Q: The target is a HEAT repeat domain-containing protein from a marine sediment metagenome.

Target sequence: MAENKDVEGLIGVLIHNKNKHIVKRAIFALGEIKDKKAVEPLIEVGLKSGLITIRSAAIRALGDIGSNEAVKPLTMLMNDEKEKLNVREEISEVLGKIASEEVVTSLIAALG

Starting nanobody, numbered sequentially like the target: EVQLVESGGGLVQAGGSLRLSCVASGISVSNAVMAWYRQPPGNERDWVATIVGSYRQYADSVKGRFTVSRDNAKNTLYLQMNSLEPEDTATYYCWDHKYDIWGQGTLVTVSS

Backbone model:
């Protein structure tokens, strides 16, 4: 199980490291950890990156985390005609994943 | 066209407090990825604190003593520095991630 310093360290890499390969690895790790602390950094740094590989990694990580905070930014990017088709299709899958997890969570809360 | 202007530095006794300001122009601080760094005399520039939306992160050496915040109406980033130690003596810089832009710096001197 990841500690808070592990998540904060990875967010630091995302924001401050200049090596795109190291940044991409940090993004994948943040997605695996699923700590919502990473959501705003992933949106503001990852989704807004000029590098398609970083944007795609951030999209996947946000889907893995599953936070509703990501829905609006992802929807805006999905509807951006300047964004590549395969990236927009990936966003559609991720939005579906987030929506499905929200429905399950609501059902569990209602039954509990 | 993005500019960052730091102010609020000065001479303070150990145990004292200062609040640094970073007035931004050309960007809005409300959703910006920004940070404070410091450069002690004769040393490299060190990371101090980062702010992304509601996410805040601090270097271990300043945790519990320093607080980063922003005032969206004044388009200003703050660094509140409490319980200052001589080791905090440095020129403090405001940094914006998107444009990789630094302010001019403001000197903080903490006397014994």
């Amino acid at each position: 199980m990841a500690e808070n310093k592990d998540v904060e360290g990875l967010i630091g890499v995302l924001i401050h490291n200049k090596n795109k390969h190291i940044v991409k690895r940090a993004i994948f790790a943040l997605g695996e950890i699923k700590d919502k602390k990473a959501v705003e950094p992933l949106i503001e740094v990852g989704l807004k990156s000029g590098l398609i590989t970083i944007r795609s990694a951030a999209i996947r990580a946000l889907g893995d985390i599953g936070s509703n905070e990501a829905v609006k930014p992802l929807t805006m990017l999905m509807n951006d005609e300047k964004e590549k088709l395969n990236v927009r299709e990936e966003i559609s899958e991720v939005l579906g994943k987030i929506a499905s997890e929200e429905v399950v969570t609501s059902l569990i809360a209602a039954l509990g | 066209e993005v500019q960052l202007v730091e102010s609020g530095g000065g001479l303070v006794q150990a145990g004292g407090s200062l609040r640094l300001s970073c007035v931004a122009s050309g960007i809005s601080v409300s959703n910006a990825v920004m940070a404070w760094y410091r450069q002690p005399p004769g040393n490299e520039r060190d990371w101090v604190a980062t702010i992304v939306g509601s996410y805040r992160q601090y270097a271990d050496s300043v945790k519990g003593r320093f607080t980063v915040s922003r005032d969206n109406a004044k388009n200003t980033l703050y660094l509140q520095m409490n319980s200052l130690e001589p080791e905090d003596t440095a020129t403090y810089y405001c940094w914006d991630h998107k444009y990789d832009i630094w302010g001019q710096g403001t000197l903080v001197t903490v006397s014994s």

All structures and outcomes here come from computational prediction, not measurement, and real binding may differ.

What does V52L+Y55R+H97N do to the nanobody?

A: In CDR2, Val52 touches target Pro41 and Glu44, while Tyr55 lies against Ile11, Lys37 and Pro41 and makes a backbone hydrogen bond with Glu40. His97, in CDR3, meets target Ile15 and Val45. The variant is a poorer predicted binder. Arg55 gains a salt bridge to target Glu8 but loses Lys37 and Glu40, Leu52 shifts toward Ile15, and Asn97 packs less. The new charge pair apparently cannot repay those losses.

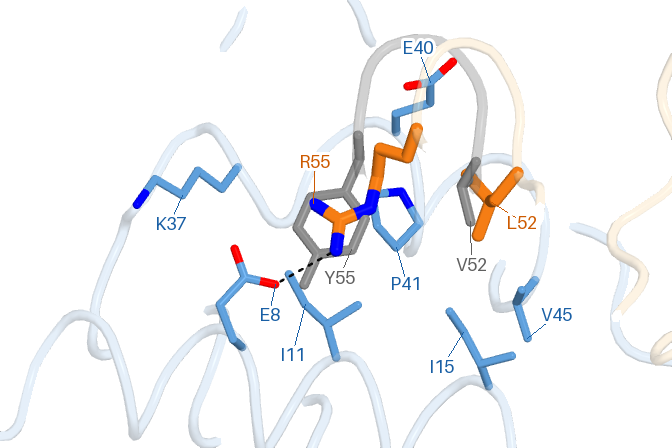
Y55R and V52L near target Glu8, Ile15 and Pro41, with old side chains gray, new ones orange and target residues blue. Only one of the repeated predictions is pictured each time, with dashes for its possible hydrogen bonds; some don't hold up in repeat predictions, and the text doesn't count them.

Q: How about V33N+W95A?

A: Val33, in CDR1, contacts target Ile15, Glu44 and Val45; Trp95, in CDR3, covers Ile15 and His16. Predicted binding is much weaker. Asn33 hydrogen-bonds to the Ile15 backbone, but Ala95 has no lasting contact, and framework Tyr37 loses target His16. Removing the large ring probably leaves this patch poorly covered.

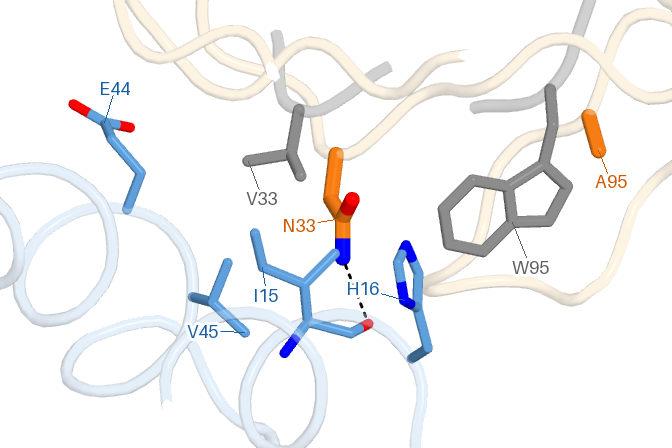
V33N and W95A beside target Ile15, His16 and Val45.

Q: And S54T+H97W?

A: Ser54, in CDR2, hydrogen-bonds to target Glu40; His97 touches Ile15 and Val45 and bonds to the Ile15 backbone. This pair comes out ahead in the prediction and becomes the running best. Thr54 keeps its bonds and adds packing against Glu40. Trp97 gives up the backbone bond but reaches target Lys48. Either may help by burying more surface.

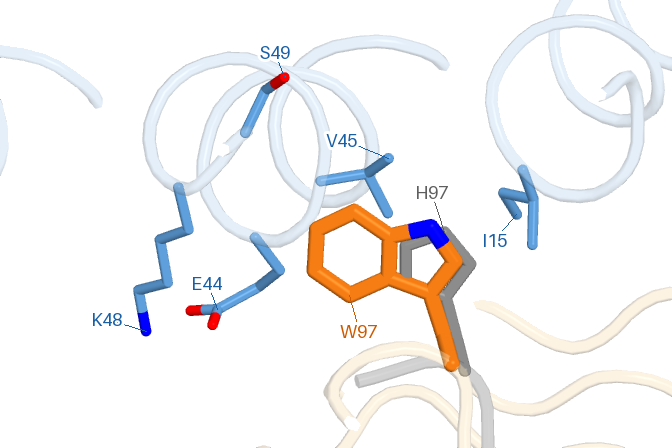
H97W among target Ile15, Val45 and Lys48.

Q: What happens with Y55W+Q57N?

A: Tyr55 spans target Ile11, Lys37 and Pro41, and Gln57, also in CDR2, bonds to the Glu8 backbone. The change is predicted to weaken binding greatly. Trp55 reaches Ile15 but loses Lys37 and Glu40, Asn57 only grazes Glu8, and framework Lys63 loses its salt bridge to that residue. Asparagine may be too short, and tryptophan too bulky.

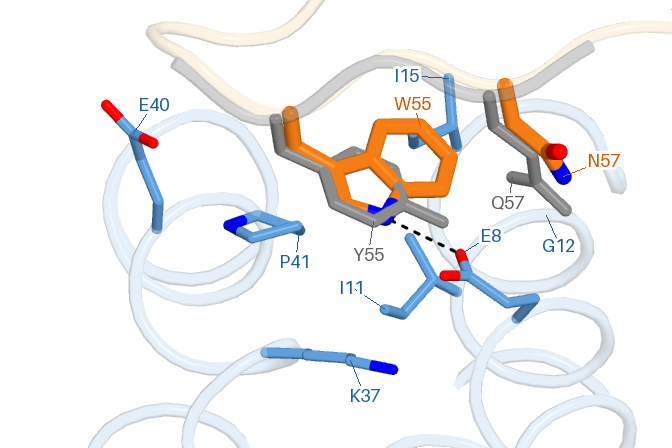
Y55W and Q57N near target Glu8, Ile11 and Pro41.

Q: What about V33G+G53T+Y55R?

A: Val33 now rests on target Glu44 and Val45, Gly53 in CDR2 brushes Glu40, and Tyr55 sits over Pro41. The variant falls far behind in the prediction. It cannot be placed reliably, so contacts offer no explanation, though losing the tyrosine ring is a plausible contributor.

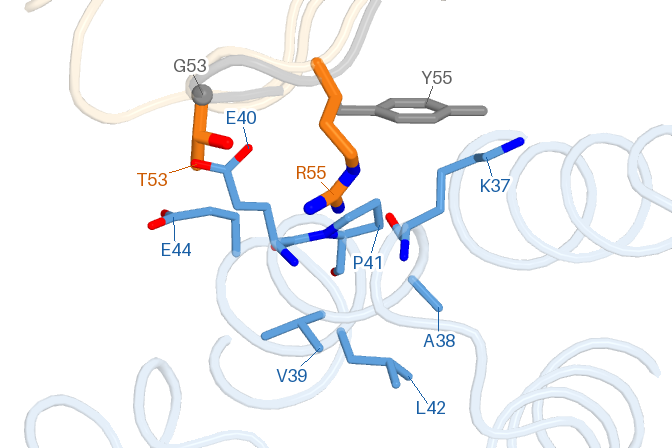
Y55R and G53T laid onto the earlier design's pose, near target Lys37, Glu40 and Pro41.

Q: How does V33A+G53K fare?

A: It replaces the valine against target Glu44 and Val45 and the glycine skimming Glu40. The result is a better predicted binder and the new running best. Ala33 hardly reaches Val45 and Lys63 loses target Glu8, but Lys53 lies along Glu40 and Glu44. A positive side chain plausibly suits that acidic patch, although no salt bridge appears and the two mutations cannot be separated.

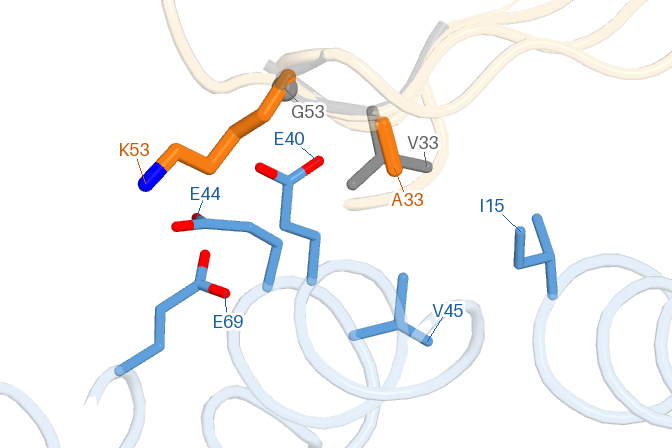
V33A and G53K beside target Glu40, Glu44 and Val45.

Q: And T54A+Y55D+Q57G?

A: Thr54 and Tyr55 both bond to target Glu40, and Gln57 holds Glu8. Predicted binding drops sharply, with no trustworthy arrangement of the complex. The mutations remove a hydroxyl, a ring and an amide while adding negative charge near target glutamates, any of which could hurt.

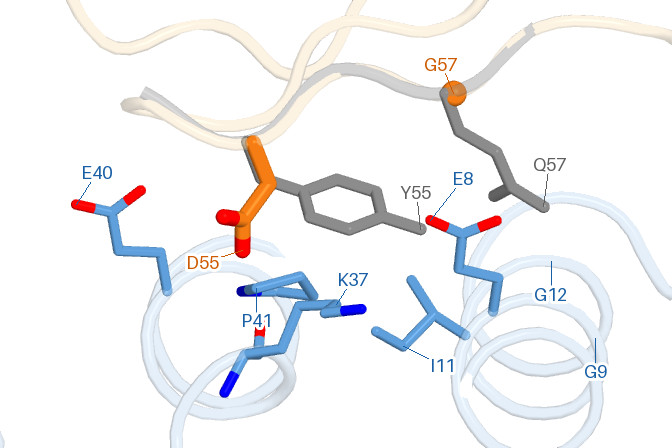
Y55D and Q57G laid onto the earlier design's pose, near target Glu8, Ile11 and Glu40.

Q: What comes of A35S+T50Y+Y55T?

A: Ala35, in CDR1, grazes target His16; Thr50, in CDR2, hydrogen-bonds to it; Tyr55 covers Ile11 and Pro41. This is a far poorer predicted binder, and its position on the target is uncertain. Tyr50 might crowd His16, while Thr55 is probably too small to replace a ring.

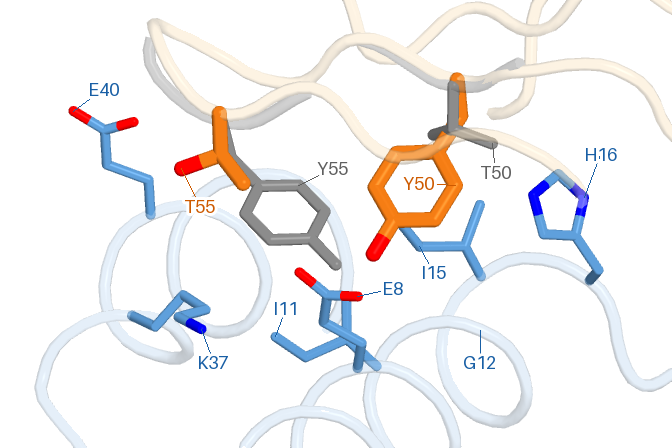
Y55T and T50Y laid onto the earlier design's pose, near target Ile11, Ile15 and His16.

Q: How about S28T+V29I+T50D?

A: Ser28 and Val29, in CDR1, make no lasting target contact, whereas Thr50 bonds to target His16. Predicted binding is stronger, and all three carry forward in the running best. Asp50 keeps the bond and nestles against Ile15 and His16. Lys63 regains target Glu8, though Lys53 loses Glu44 and Thr54 packs less. A carboxylate is a good partner for histidine, but indirect help from Thr28 and Ile29, still out of contact, cannot be excluded.

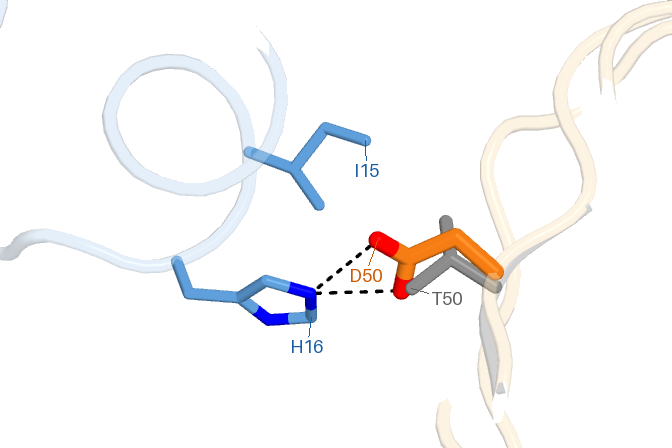
T50D beside target Ile15 and His16.

Q: What does N31T+Y55R+W97Q do?

A: Asn31, in CDR1, brushes target Glu44, Tyr55 spans Ile11, Lys37 and Pro41, and Trp97 now covers Ile15, Val45, Lys48 and Ser49. The variant comes out far behind in the prediction. Thr31 stays marginal, Arg55 loses Lys37 and Glu40, Gln97 keeps only Ile15 and Val45, and the bonds to target Glu8 disappear. Flexible polar chains probably cover these surfaces less well than rings.

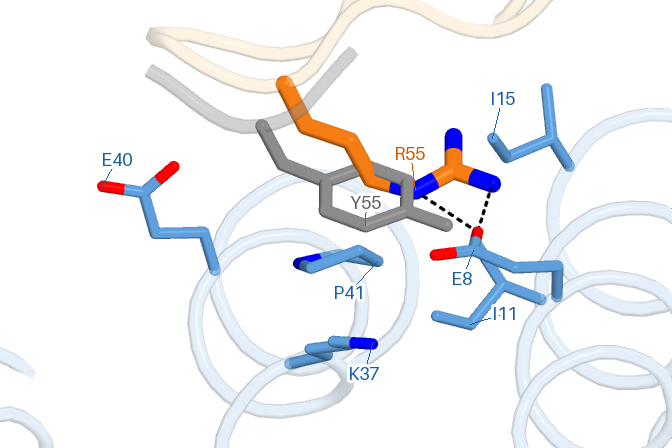
Y55R near target Ile11, Lys37 and Pro41.

Q: And Y55F+W95Y?

A: Tyr55 lies on target Ile11, Lys37 and Pro41, and Trp95 on Ile15 and His16. The pair is predicted to weaken binding. Phe55 retains all of tyrosine's contacts, including the backbone bond with Glu40, while Tyr95 leaves its patch and merely brushes target Lys18. That points to position 95 as the likelier cause, without showing that the Tyr55 hydroxyl is dispensable.

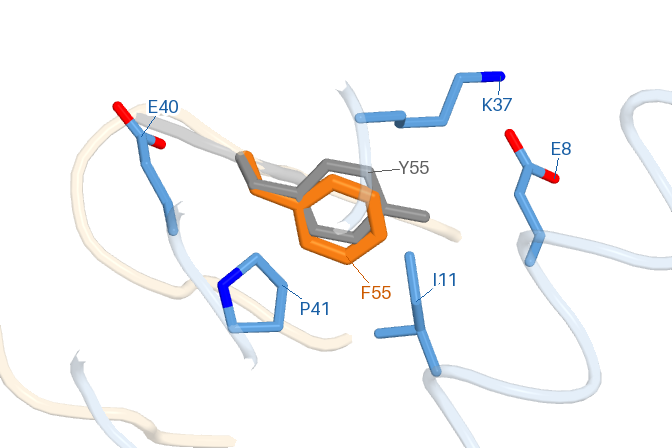
Y55F against target Ile11, Lys37 and Pro41.

Q: What about T54V+D100Y?

A: Thr54 hydrogen-bonds to target Glu40, and Asp100, in CDR3, forms a salt bridge with Lys18. Predicted binding is much weaker, and no dependable binding geometry emerges. Valine has threonine's shape without its hydroxyl, and tyrosine lacks aspartate's charge, so either polar link may be the costly loss.

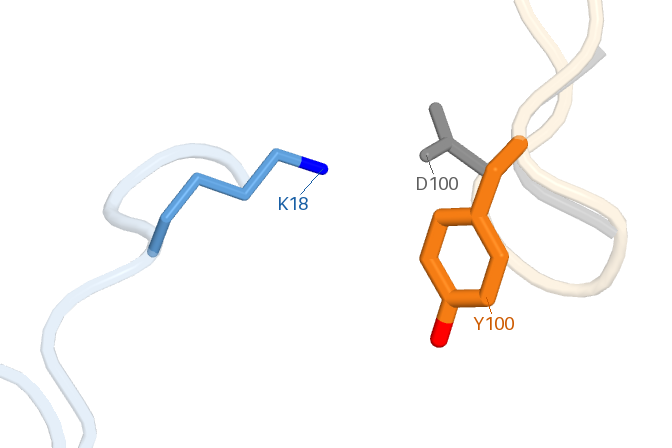
D100Y laid onto the earlier design's pose, beside target Lys18.

Q: How does A35I+T54G+Y55W turn out?

A: Ala35 sits at the edge of target His16, and Thr54 and Tyr55 grip Glu40. The combination is a much poorer predicted binder, too uncertainly placed for its contacts to be read. Gly54 may loosen the loop, and the two larger residues may crowd their sites.

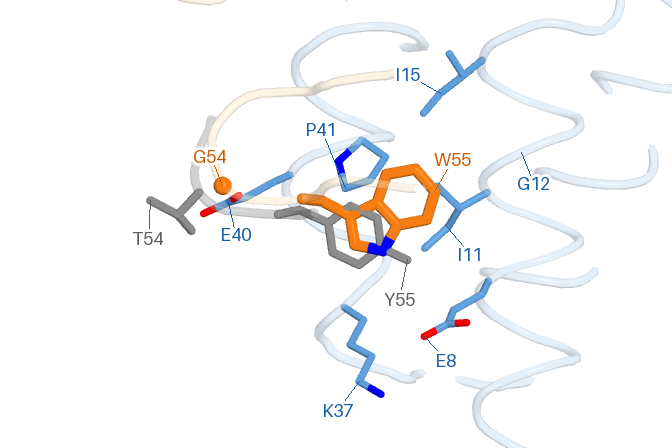
Y55W and T54G near target Ile11, Glu40 and Pro41.

Q: And V52L+Y55W+Q57E?

A: Val52 meets target Pro41 and Glu44, Tyr55 lies over Ile11 and Pro41, and Gln57 bonds to the Glu8 backbone. These mutations are predicted to weaken binding substantially. Leu52 and Trp55 preserve the old contacts and add others, but Glu57 puts negative charge beside target Glu8, and the Lys63 salt bridge vanishes. Repulsion is a likely contributor.

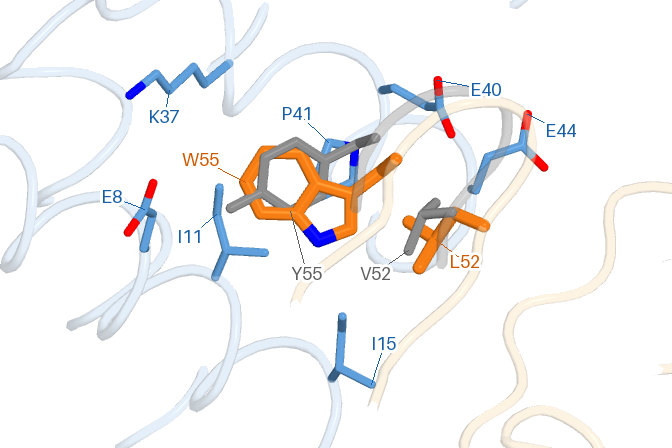
Y55W and V52L near target Glu8, Pro41 and Glu44.

Q: What happens with D50E+Y55W+W95G?

A: Asp50 and Trp95 share target Ile15 and His16, while Tyr55 covers Ile11 and Pro41. The prediction puts this variant far behind and gives it no reliable placement. Gly95 presumably leaves a gap, though the longer Glu50 or larger Trp55 could also fit badly.

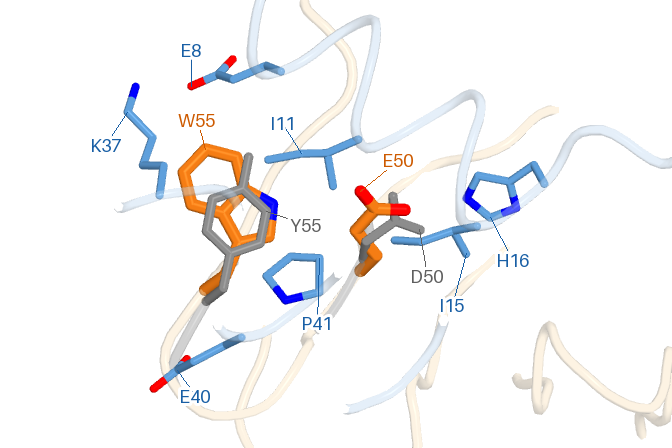
Y55W and D50E laid onto the earlier design's pose, near target Ile11, His16 and Pro41.

Q: How about D50S+T54N?

A: Asp50 touches target Ile15 and bonds to His16, and Thr54 bonds to Glu40 through backbone and side chain. Predicted binding is weaker. Ser50 keeps its hydrogen bond but loses its packing, and Asn54 keeps only the backbone bond. Nanobody Asp60 gains a salt bridge to target Lys5, apparently too little to compensate, especially as Tyr55 loses Lys37 and Trp97 loses Ile15.

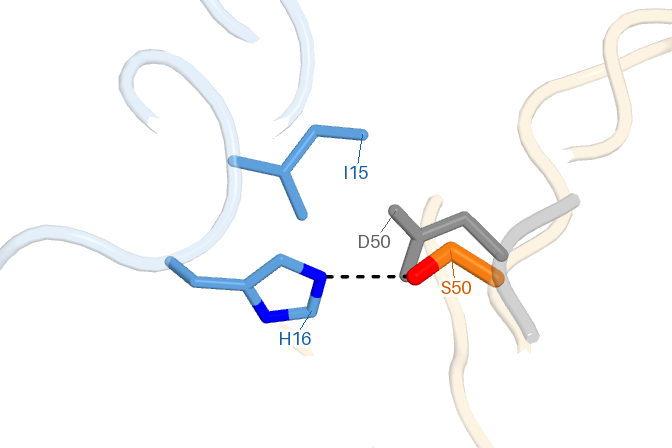
D50S beside target Ile15 and His16.

Q: And D50H+T54N?

A: Again the old residues bond to target His16 and Glu40, respectively. This time the result is a far poorer predicted binder. Asn54 again keeps only its backbone bond, so the extra drop points to histidine being less favorable than serine at 50. The contacts don't explain this, since His50 keeps all those of aspartate; its bulk may be awkward.

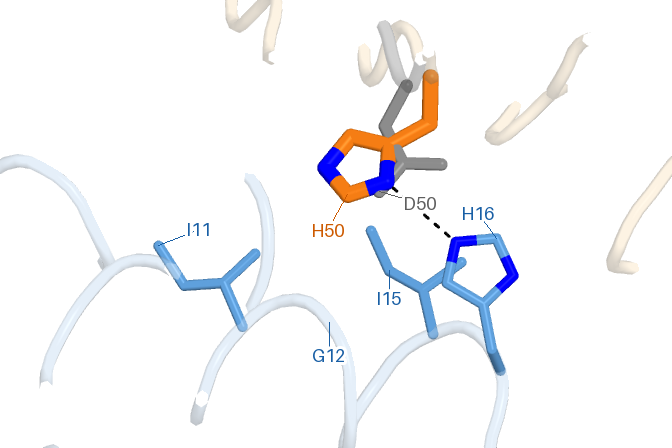
D50H beside target Ile15 and His16.

Q: What does A35Q+W95M+W97Y do?

A: Ala35 skims target His16, Trp95 covers Ile15 and His16, and Trp97 stretches from Ile15 to Ser49. Predicted binding weakens greatly. Gln35 gains a hydrogen bond to His16, but Met95 makes no lasting contact, Tyr97 loses Lys48 and Ser49, and the Lys63 salt bridge goes. One new bond seems unable to replace the coverage of two tryptophans.

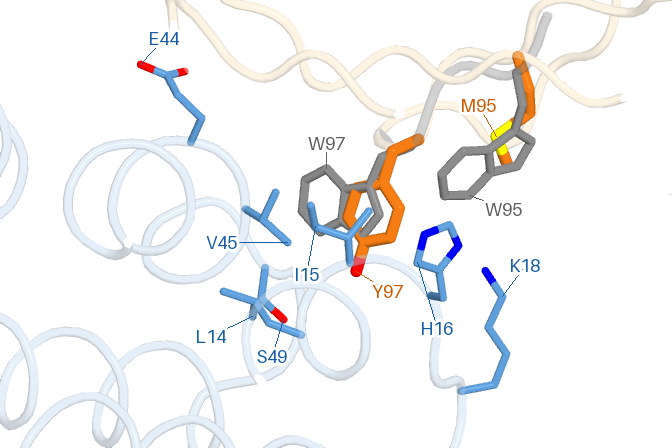
W97Y and W95M near target Ile15, His16 and Val45.

Q: Which design is best overall?

A: The one carrying S28T+V29I+V33A+T50D+G53K+S54T+H97W, a far better predicted binder than the start, with a confidently modelled interface.

Its sequence: EVQLVESGGGLVQAGGSLRLSCVASGITISNAAMAWYRQPPGNERDWVADIVKTYRQYADSVKGRFTVSRDNAKNTLYLQMNSLEPEDTATYYCWDWKYDIWGQGTLVTVSS

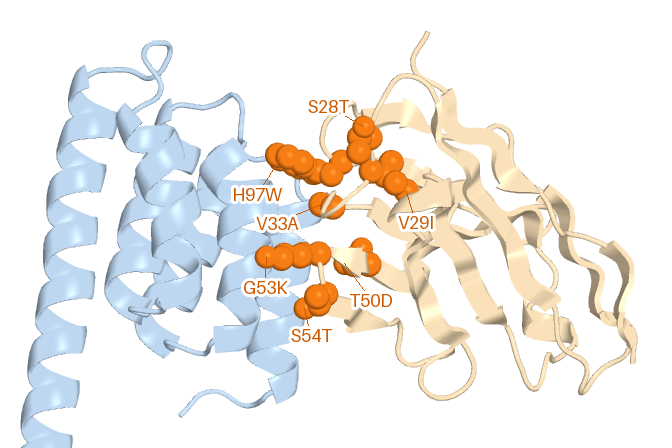
The final complex, with the target pale blue, the binder pale orange and side chains that differ from the start as orange spheres.

Q: What does this target want from a binder?

A: The predictions favor broad aromatic cover with well-placed polar partners, although mutations always come in groups, so individual roles are inferred. Nanobody Trp95 covers target Ile15 and His16, and Trp97 extends over Val45, Lys48 and Ser49. Target His16 takes hydrogen bonds from a compact Asp50 and framework Tyr37 and Trp47.

In CDR2, the favored arrangement has Val52 against target Pro41 and Glu44, a positive Lys53 and hydroxyl-bearing Thr54 at Glu40, and Tyr55 across Ile11, Lys37 and Pro41. At the edges, nanobody Gln57 and Lys63 hold target Glu8, and nanobody Asp100 pairs with target Lys18.

The predictions argue against shrinking either tryptophan, removing the hydroxyl at 54, putting a ring at 50 or placing negative charge near target Glu8. Every variant replacing Tyr55 also comes out behind in the prediction, so keeping it is the favored choice.